The target was a DUF3459 domain-containing protein from Micromonospora, possibly a single domain of it.

Target sequence: MREQPPGKSRPDLSDPRLDRVEVRHGDRFLLMRRGEHLVVANLAGKAQRINLPGMVRTVLLATGTGVTVMRDGIELSAETAAIVAL

Starting binder: PSEWERRFEELREVLRALEAKGDPEHMRRIERQLERLKEASKGNPEAQRIFREIKEDFLEHLEEILNQ

Predicted structure:
């Protein structure tokens, strides 16, 4: 399970939902969407504004208090995650 | 363990498999956030249901990627 056999390589990871699990230079975040619901996480050690595919209508759950809803996204404090409805 | 906790552990196991093949620090950060969401969702059935539905989609697509 820890080891991926050679025949299981997936060189084309174009699935948008899986491509949202990204490691970028200081802009680390996780985004998982199904329909109108979204799990979004700021994986960085500093606050980050994350663009979302729609306006947040409701923050259903947050792991901390550093959640700011914006017109086209959300700002999350360091290592803070939320479940939102768009 | 509840159905919610069991399904959460399934997601964690798939992410650990990705950690073995990828950036361990990135996977550890994801796992930490998933654990924090699990703790924050205690007592919130609607949040648990929504996260479960999203997790099921995510796991299905991860399995496709891992099995290519």
């Amino acid at each position: 399970m820890r080891e991926q056999p050679p025949g299981k390589s997936r060189p084309d990871l174009s699935d948008p939902r899986l491509d949202r699990v990204e490691v970028r230079h200081g802009d680390r975040f996780l985004l998982m969407r199904r329909g109108e619901h979204l799990v979004v996480a700021n994986l960085a050690g500093k606050a980050q504004r994350i663009n979302l595919p729609g306006m947040v209508r409701t923050v259903l759950l947050a792991t901390g208090t550093g959640v700011t809803v914006m017109r086209d996204g959300i700002e999350l404090s360091a290592e803070t995650a939320a479940i939102v409805a768009l | 363990p509840s159905e919610w906790e069991r399904r959460f552990e399934e997601l964690r196991e798939v992410l650990r498999a990705l950690e073995a093949k990828g950036d361990p620090e990135h996977m550890r950060r994801i796992e930490r956030q998933l654990e924090r969401l699990k703790e924050a969702s205690k007592g919130n059935p609607e949040a648990q249901r929504i996260f479960r539905e999203i997790k099921e989609d995510f796991l299905e697509h991860l399995e496709e990627i891992l099995n290519q």

The structures and binding effects described here, however plausible, were computed and not measured.

## Variant 1

The binder's changes were Gln33→Asn, Gln48→Glu and His61→Phe. Gln33, in helix 2, lay against target Ala41, Leu43 and Glu79 and hydrogen-bonded to the Glu79 backbone; the other two, in helix 3, had no lasting contacts. The variant was expected to bind less tightly than the starting design, which remained the current lead. It could not be placed reliably on the target, so the cause stayed unclear.

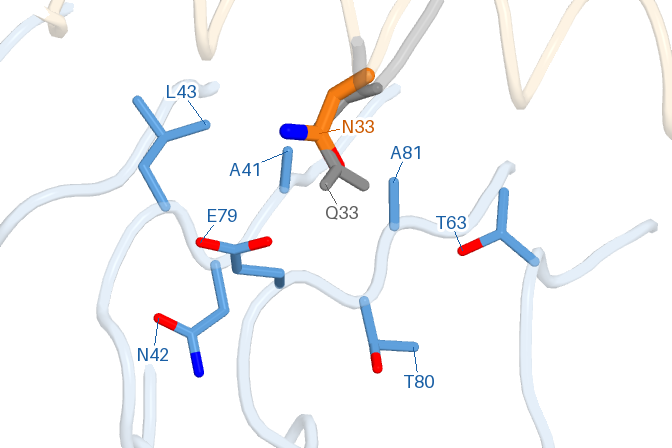
Gln33→Asn near target Ala41, Leu43 and Glu79, with the old side chain gray, the new one orange and target residues blue. Throughout, dashed lines are the polar contacts of just the one model drawn; the description keeps to bonds found in a majority of the models.

## Variant 2

His26→Phe and Ser41→Thr in helix 2 accompanied His61→Phe. His26 had only grazed target Arg28 and Leu43, and Ser41 target Leu61. Predicted affinity went up, and this variant became the current lead.

Phe26 rested against target Val23, His25 and Leu43, Thr41 against target Leu61, and Phe61 against target Leu18 and Val21. Covering nonpolar surface with less polar side chains probably helped, though no single change could be credited.

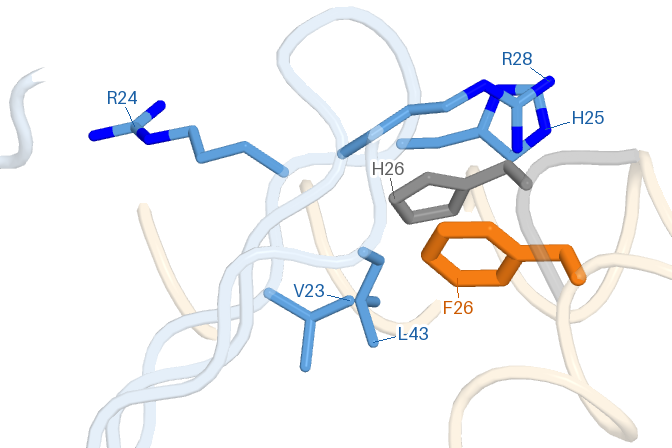
His26→Phe near target Val23, His25 and Leu43, with the old binder laid onto the new pose.

## Variant 3

This variant combined Glu10→Lys, Leu37→Trp and Glu53→Trp. Leu37, in helix 2, touched target Thr63, Ala81 and Ile83; Glu53, in helix 3, formed a salt bridge with target Arg34; Glu10 had no regular partner. Were the binder to take on these changes, the predicted result would be a large loss of binding. No dependable pose emerged. Tryptophan may have been too bulky at 37, and could not supply the negative charge at 53.

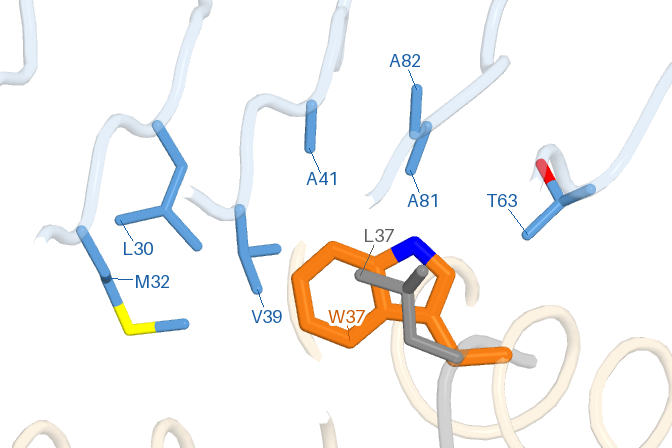
Leu37→Trp among target Val39, Thr63, Ala81 and Ala82.

## Variant 4

Trp4→Asp and Arg7→Gln altered helix 1, outside the interface, while Asp57→Gln replaced a helix 3 residue salt-bridged to target Arg34. Together they left the binder's predicted hold far tighter, and all were carried forward.

Gln57 hydrogen-bonded to target Asp19 and the backbone of target Arg33. An amide can donate hydrogen bonds and would not repel that aspartate, which may explain the gain. Asp4 and Gln7 stayed off the target, but an indirect contribution could not be excluded.

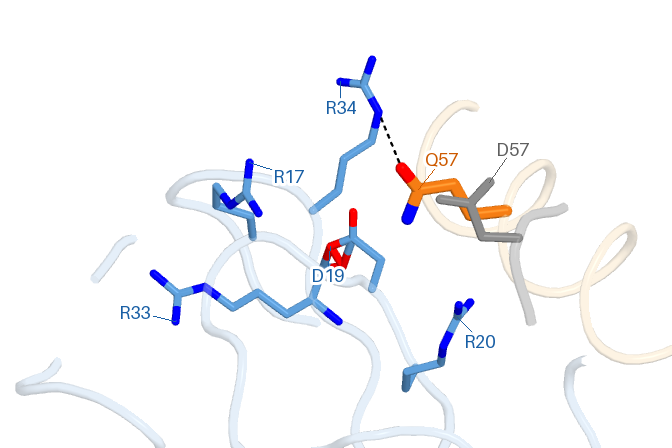
Asp57→Gln beside target Asp19, Arg33 and Arg34.

## Variant 5

The changes were Arg29→Tyr, Arg36→Lys and Ile50→Arg. From helix 2, Arg29 hydrogen-bonded to the target backbone at Leu43, and Arg36 at Thr63 and Glu79; Ile50, in helix 3, leaned on target His37. When these were introduced, the modelled complex was far weaker than the current lead's, and its geometry uncertain. Arginine can donate hydrogen bonds in several directions, which its replacements perhaps failed to reproduce.

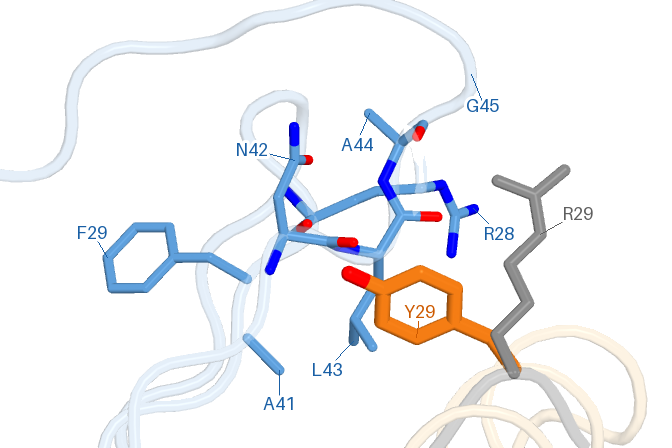
Arg29→Tyr near target Arg28 and Leu43, with the variant laid onto the earlier design's pose.

## Variant 6

Arg36→His and Ile50→His revisited the residues touching target Thr63, Glu79 and His37. With them came Thr41→Trp, at a contact with target Leu61, and Asn44→Tyr, in a loop brushing target Leu60 and Leu61. Once these were made, the predicted interaction was severely undermined. Without a trustworthy structure, histidine's short reach at 36 and crowding at 41 were only possibilities.

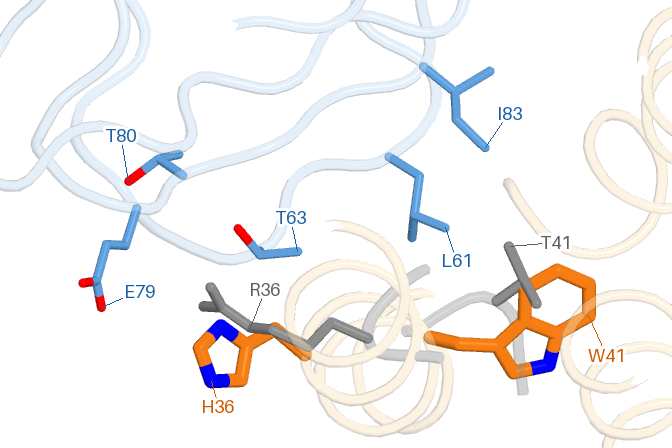
Arg36→His and Thr41→Trp near target Leu61, Thr63 and Glu79.

## Variant 7

This variant carried Asp23→Glu, Ala40→Gly, Asn44→Tyr and Gln57→Asn. Loop residue Asp23 paired with target Arg28, Ala40 and Asn44 skimmed the surface around target Leu61, and Gln57 bonded to target Asp19 and Arg33. The variant was expected to bind far less tightly than the current lead.

Glu23 traded the salt bridge for target His25, and Asn57 switched to target Arg34. Tyr44 reached target Leu61, but Thr41 lost it, and Leu37 lost target Ala82. Those exchanges, or glycine's tendency to loosen a helix, could have outweighed the new contacts.

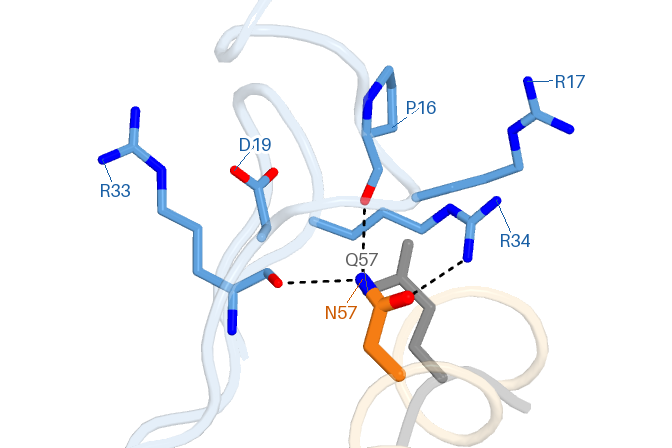
Gln57→Asn beside target Asp19, Arg33 and Arg34.

## Variant 8

Arg32→Tyr, Phe58→His and Phe61→Leu came together. Arg32, in helix 2, formed a salt bridge with target Glu79; in helix 3, Phe58 covered target Val21, Leu30 and Met32, and Phe61 shared Val21. Predicted affinity fell sharply.

Tyr32 hardly reached target Glu79, His58 met only target Met32 and Arg33, and the binder's Leu61 lay on target Leu18. Losing a charge pair while uncovering part of a hydrophobic patch was the likely cost.

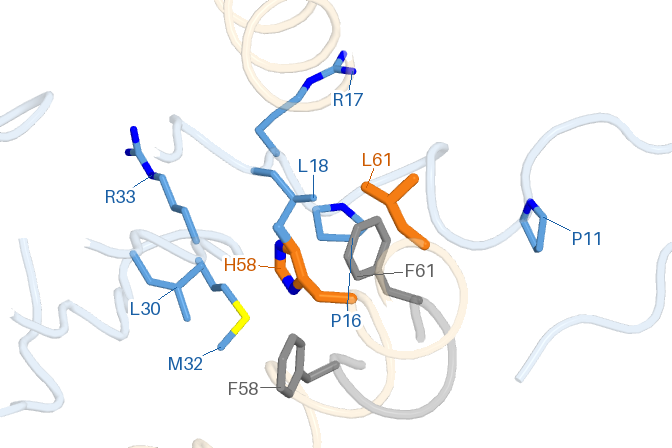
Phe58→His and Phe61→Leu near target Leu18, Leu30, Met32 and Arg33.

## Variant 9

The changes were Gln33→Asn, Lys38→Leu, Ala40→Val and Ile54→Met. Gln33 touched target Ala41, Leu43 and Glu79, Lys38 had no steady partner, and Ala40 grazed target Leu61 through Thr63. Ile54, in helix 3, lay across target Met32, His37, Leu38 and Val39. Were the binder to adopt this set, the computed result would be improved binding, so it became the current lead.

Met54 kept those neighbours and added target Arg34, Val40 settled on target Thr63, and Asn33 hydrogen-bonded to target Glu79. Leu38 stayed unengaged, while the binder's Leu34 gained target Leu30. Fuller nonpolar packing plausibly helped. Gln33→Asn had also appeared in the unfavorable variant 1, so its own effect remained unknown.

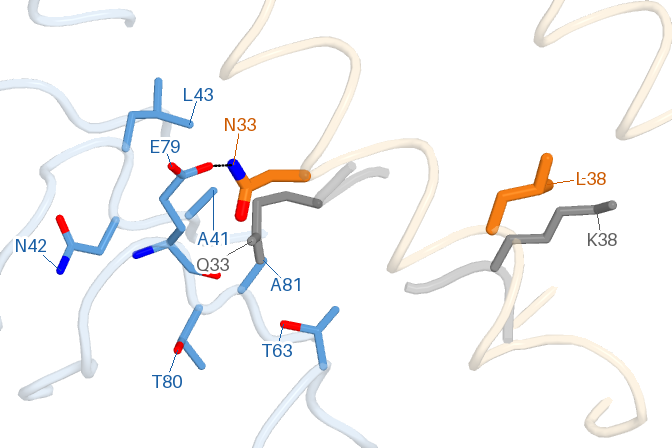
Gln33→Asn and Lys38→Leu, with target Leu43, Thr63 and Glu79.

## Variant 10

Leu18→Met, in helix 1 and off the interface, joined Phe26→Ala and Phe51→Glu. Phe26 nestled among target Val23, His25, Arg28 and Leu43, and Phe51, in helix 3, touched target Ile83. These changes left the predicted hold far looser than the current lead's, with no clear bound arrangement. Alanine probably left a gap, and glutamate would have put a charge against nonpolar surface.

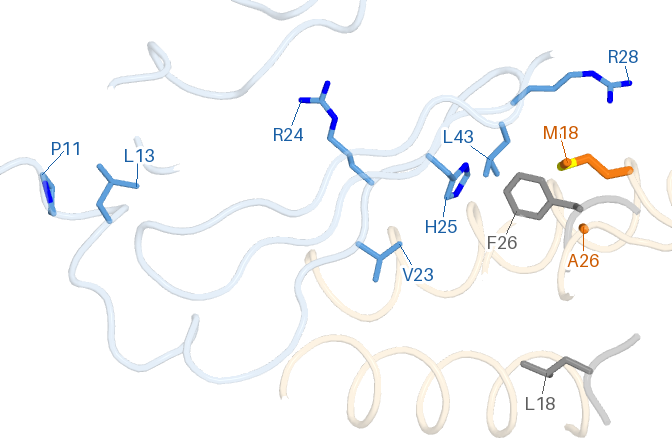
Phe26→Ala and Leu18→Met, with target Val23, His25, Arg28 and Leu43.

## Variant 11

This variant combined Leu37→Phe, Glu53→Lys and Glu64→His. Leu37 fitted against target Thr63, Ala81 and Ala82, Glu53 paired with target Arg34, and Glu64 had no consistent contact. When they were introduced, the modelled complex was much weaker and poorly defined. As in variant 3, a ring at 37 may not have fitted, and Lys53 would have faced another positive charge.

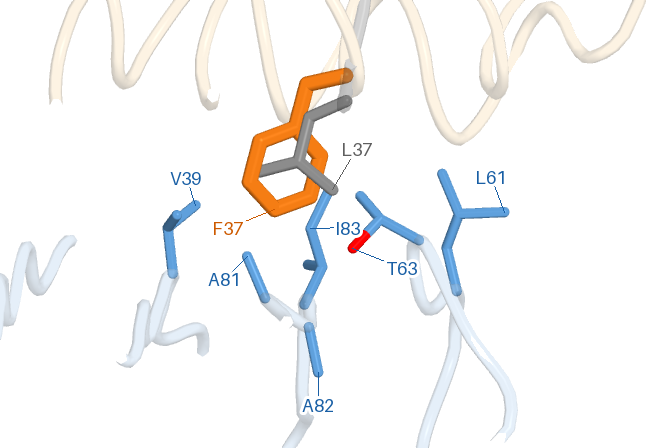
Leu37→Phe among target Thr63, Ala81, Ala82 and Ile83.

## Variant 12

Gly22→Lys, in a loop clear of the target, accompanied Arg32→Lys, Ile50→Val and Glu53→Met. Arg32 and Glu53 formed salt bridges with target Glu79 and Arg34 respectively, and Ile50 touched target His37. Once these were made, the predicted interaction was weakened.

Lys32 kept its bridge, Val50 touched target His37 and Ile83, and Lys22 found no partner. Met53 still lay on target Arg34 but could not pair with its charge, and Arg29 lost its bond to the target backbone. These polar losses may have explained the decline.

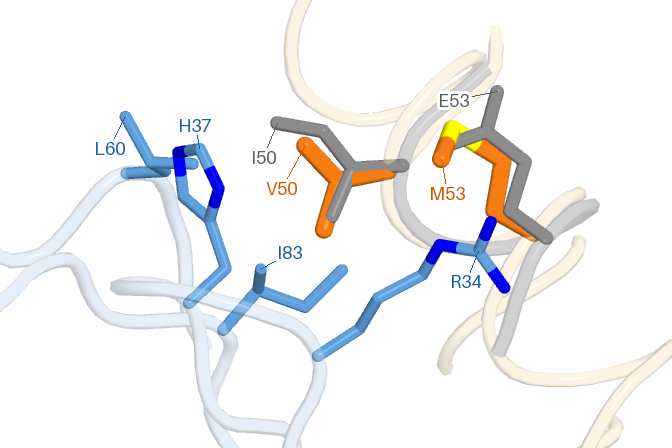
Ile50→Val and Glu53→Met near target Arg34, His37 and Ile83.

## Variant 13

The changes were Asn33→His, Arg36→His, Ala47→Val and Met54→Tyr. Asn33 and Arg36 hydrogen-bonded to target Glu79, Ala47 in helix 3 touched target Leu61, and Met54 spanned the target strands bearing Met32 and Val39. The variant was expected to bind far less tightly than the current lead. Its placement was unreliable, but extra bulk at 47 and 54 or disrupted hydrogen bonds could have been responsible.

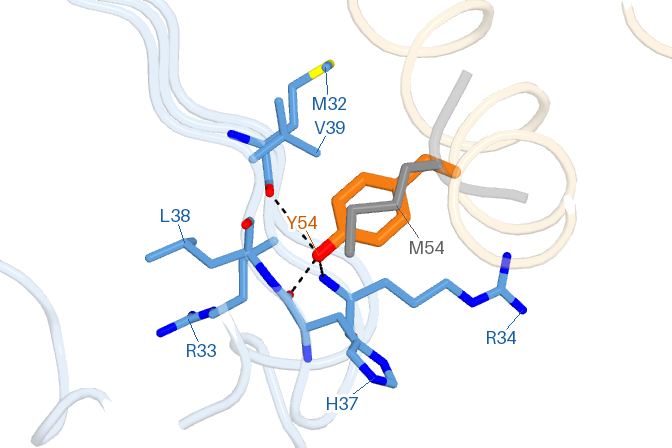
Met54→Tyr against target Met32, Arg34, His37 and Val39.

## Variant 14

Asp23→Glu, Glu25→Asp and Ile65→Leu each preserved side-chain character. Asp23 hydrogen-bonded to target His25 and paired with target Arg28; Glu25 and Ile65 only brushed target Arg28 and Pro11 respectively. Predicted affinity went down.

Glu23 merely grazed target His25, Asp25 made no lasting contact, and Leu65 skimmed target Pro6. As in variant 7, glutamate at 23 lacked the salt bridge, suggesting that length mattered as well as charge.

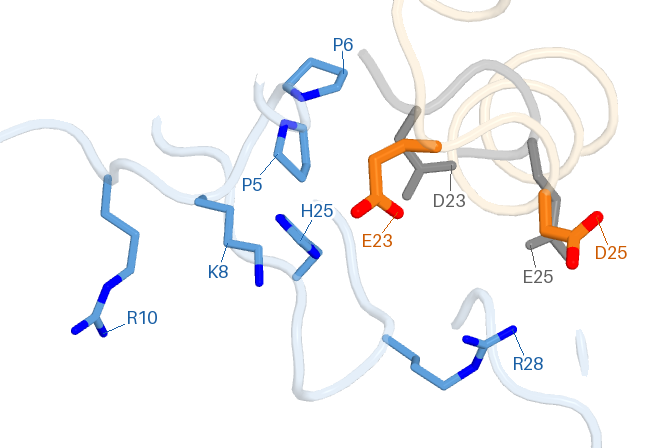
Asp23→Glu and Glu25→Asp near target His25 and Arg28.

## Variant 15

Asp23→Tyr, Arg36→Ser and Glu53→Gln replaced residues that engaged, among others, target Arg28, Glu79 and Arg34 respectively. Were the binder to take these on, a large loss of binding would be expected. No convincing pose was found. The neutral replacements at 23 and 53 could not form salt bridges, and serine was probably too short to reach the target backbone.

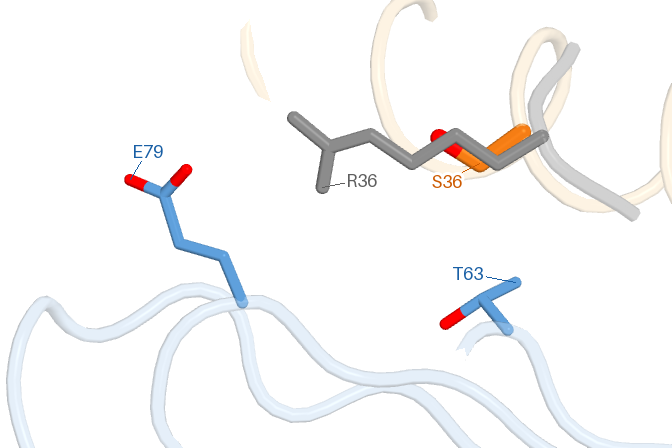
Arg36→Ser beside target Thr63 and Glu79.

## Variant 16

This variant carried Asp23→Gln, Ala47→Phe and Phe51→Thr. Asp23 had engaged target His25 and Arg28, Ala47 target Leu61, and Phe51 target Ile83. The changes left the computed hold far looser and the binding geometry unresolved. Besides the lost charge, a ring at 47 may have crowded the interface while threonine underfilled it at 51.

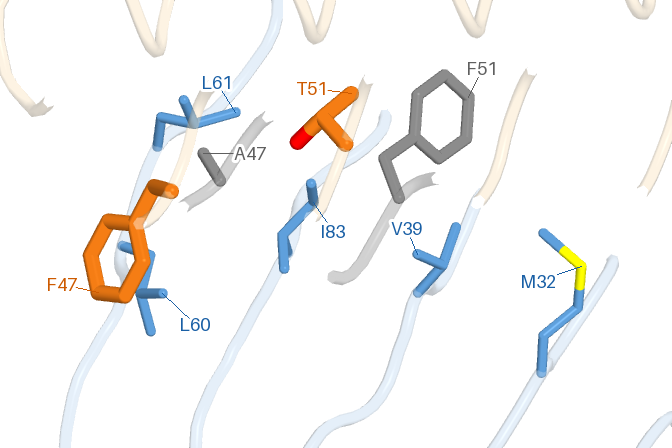
Ala47→Phe and Phe51→Thr near target Leu61 and Ile83, with the variant laid onto the earlier design's pose.

## Variant 17

Phe26→Ala, Glu53→Leu and Phe58→Ile were combined. Phe26 covered the patch around target Val23 and Leu43, Glu53 paired with target Arg34, and Phe58 lay on target Val21, Leu30 and Met32. When these were introduced, the predicted complex was far weaker than the current lead's. Contacts could not be assigned, though removing both rings and a salt bridge was a plausible cause.

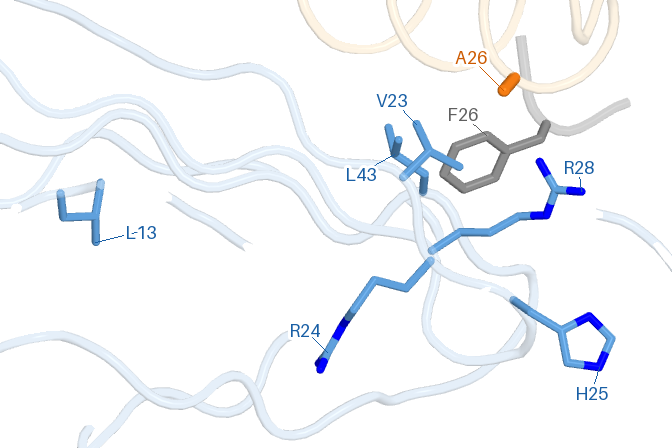
Phe26→Ala near target Val23, His25, Arg28 and Leu43.

## What the target wanted

The best design was variant 9, which also carried the changes from variants 2 and 4. It was predicted to bind far better than the start, through a confidently modelled interface.

Final binder: PSEDERQFEELREVLRALEAKGDPEFMRRIERNLERLLEVTKGNPEAQRIFREMKEQFLEFLEEILNQ

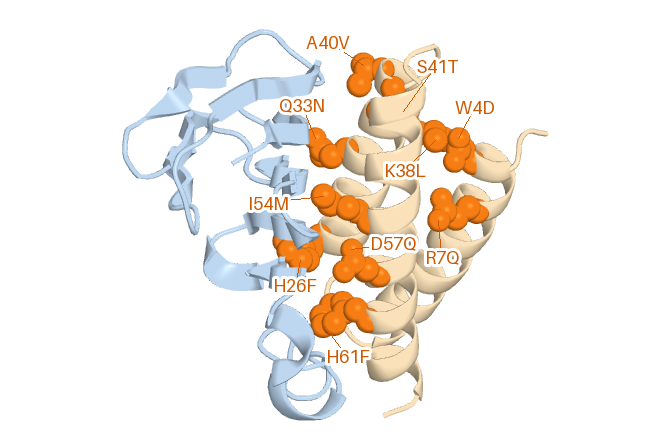
The final complex, with the target pale blue, the binder pale orange and side chains that differ from the start as orange spheres.

The predictions favored a largely nonpolar face on binder helices 2 and 3. Phenylalanine suited position 26 against target Val23 and Leu43, 51 against target Ile83, 58 against target Val21, Leu30 and Met32, and 61 against target Leu13, Leu18 and Val21. Nonaromatic Leu37 and Met54 lay over the target's strands, while compact Val40, Thr41 and Ala47 fitted near target Leu61 and Thr63.

Around that face, they favored complementary charges: Asp23 for target Arg28, Glu53 for target Arg34, and Arg32 for target Glu79. The binder's Arg29 and Arg36 supplied hydrogen bonds to the target backbone. Its Gln57 arrived with a large predicted gain, although that residue's hydrogen bonds were not among the final contacts.

The predictions disfavored variants that put rings at binder positions 37, 41, 47 or 54, removed the interface phenylalanines, replaced Arg36, lengthened Asp23, or took the negative charge from 23 or 53. Because changes always came in groups, each of these preferences remained an inference.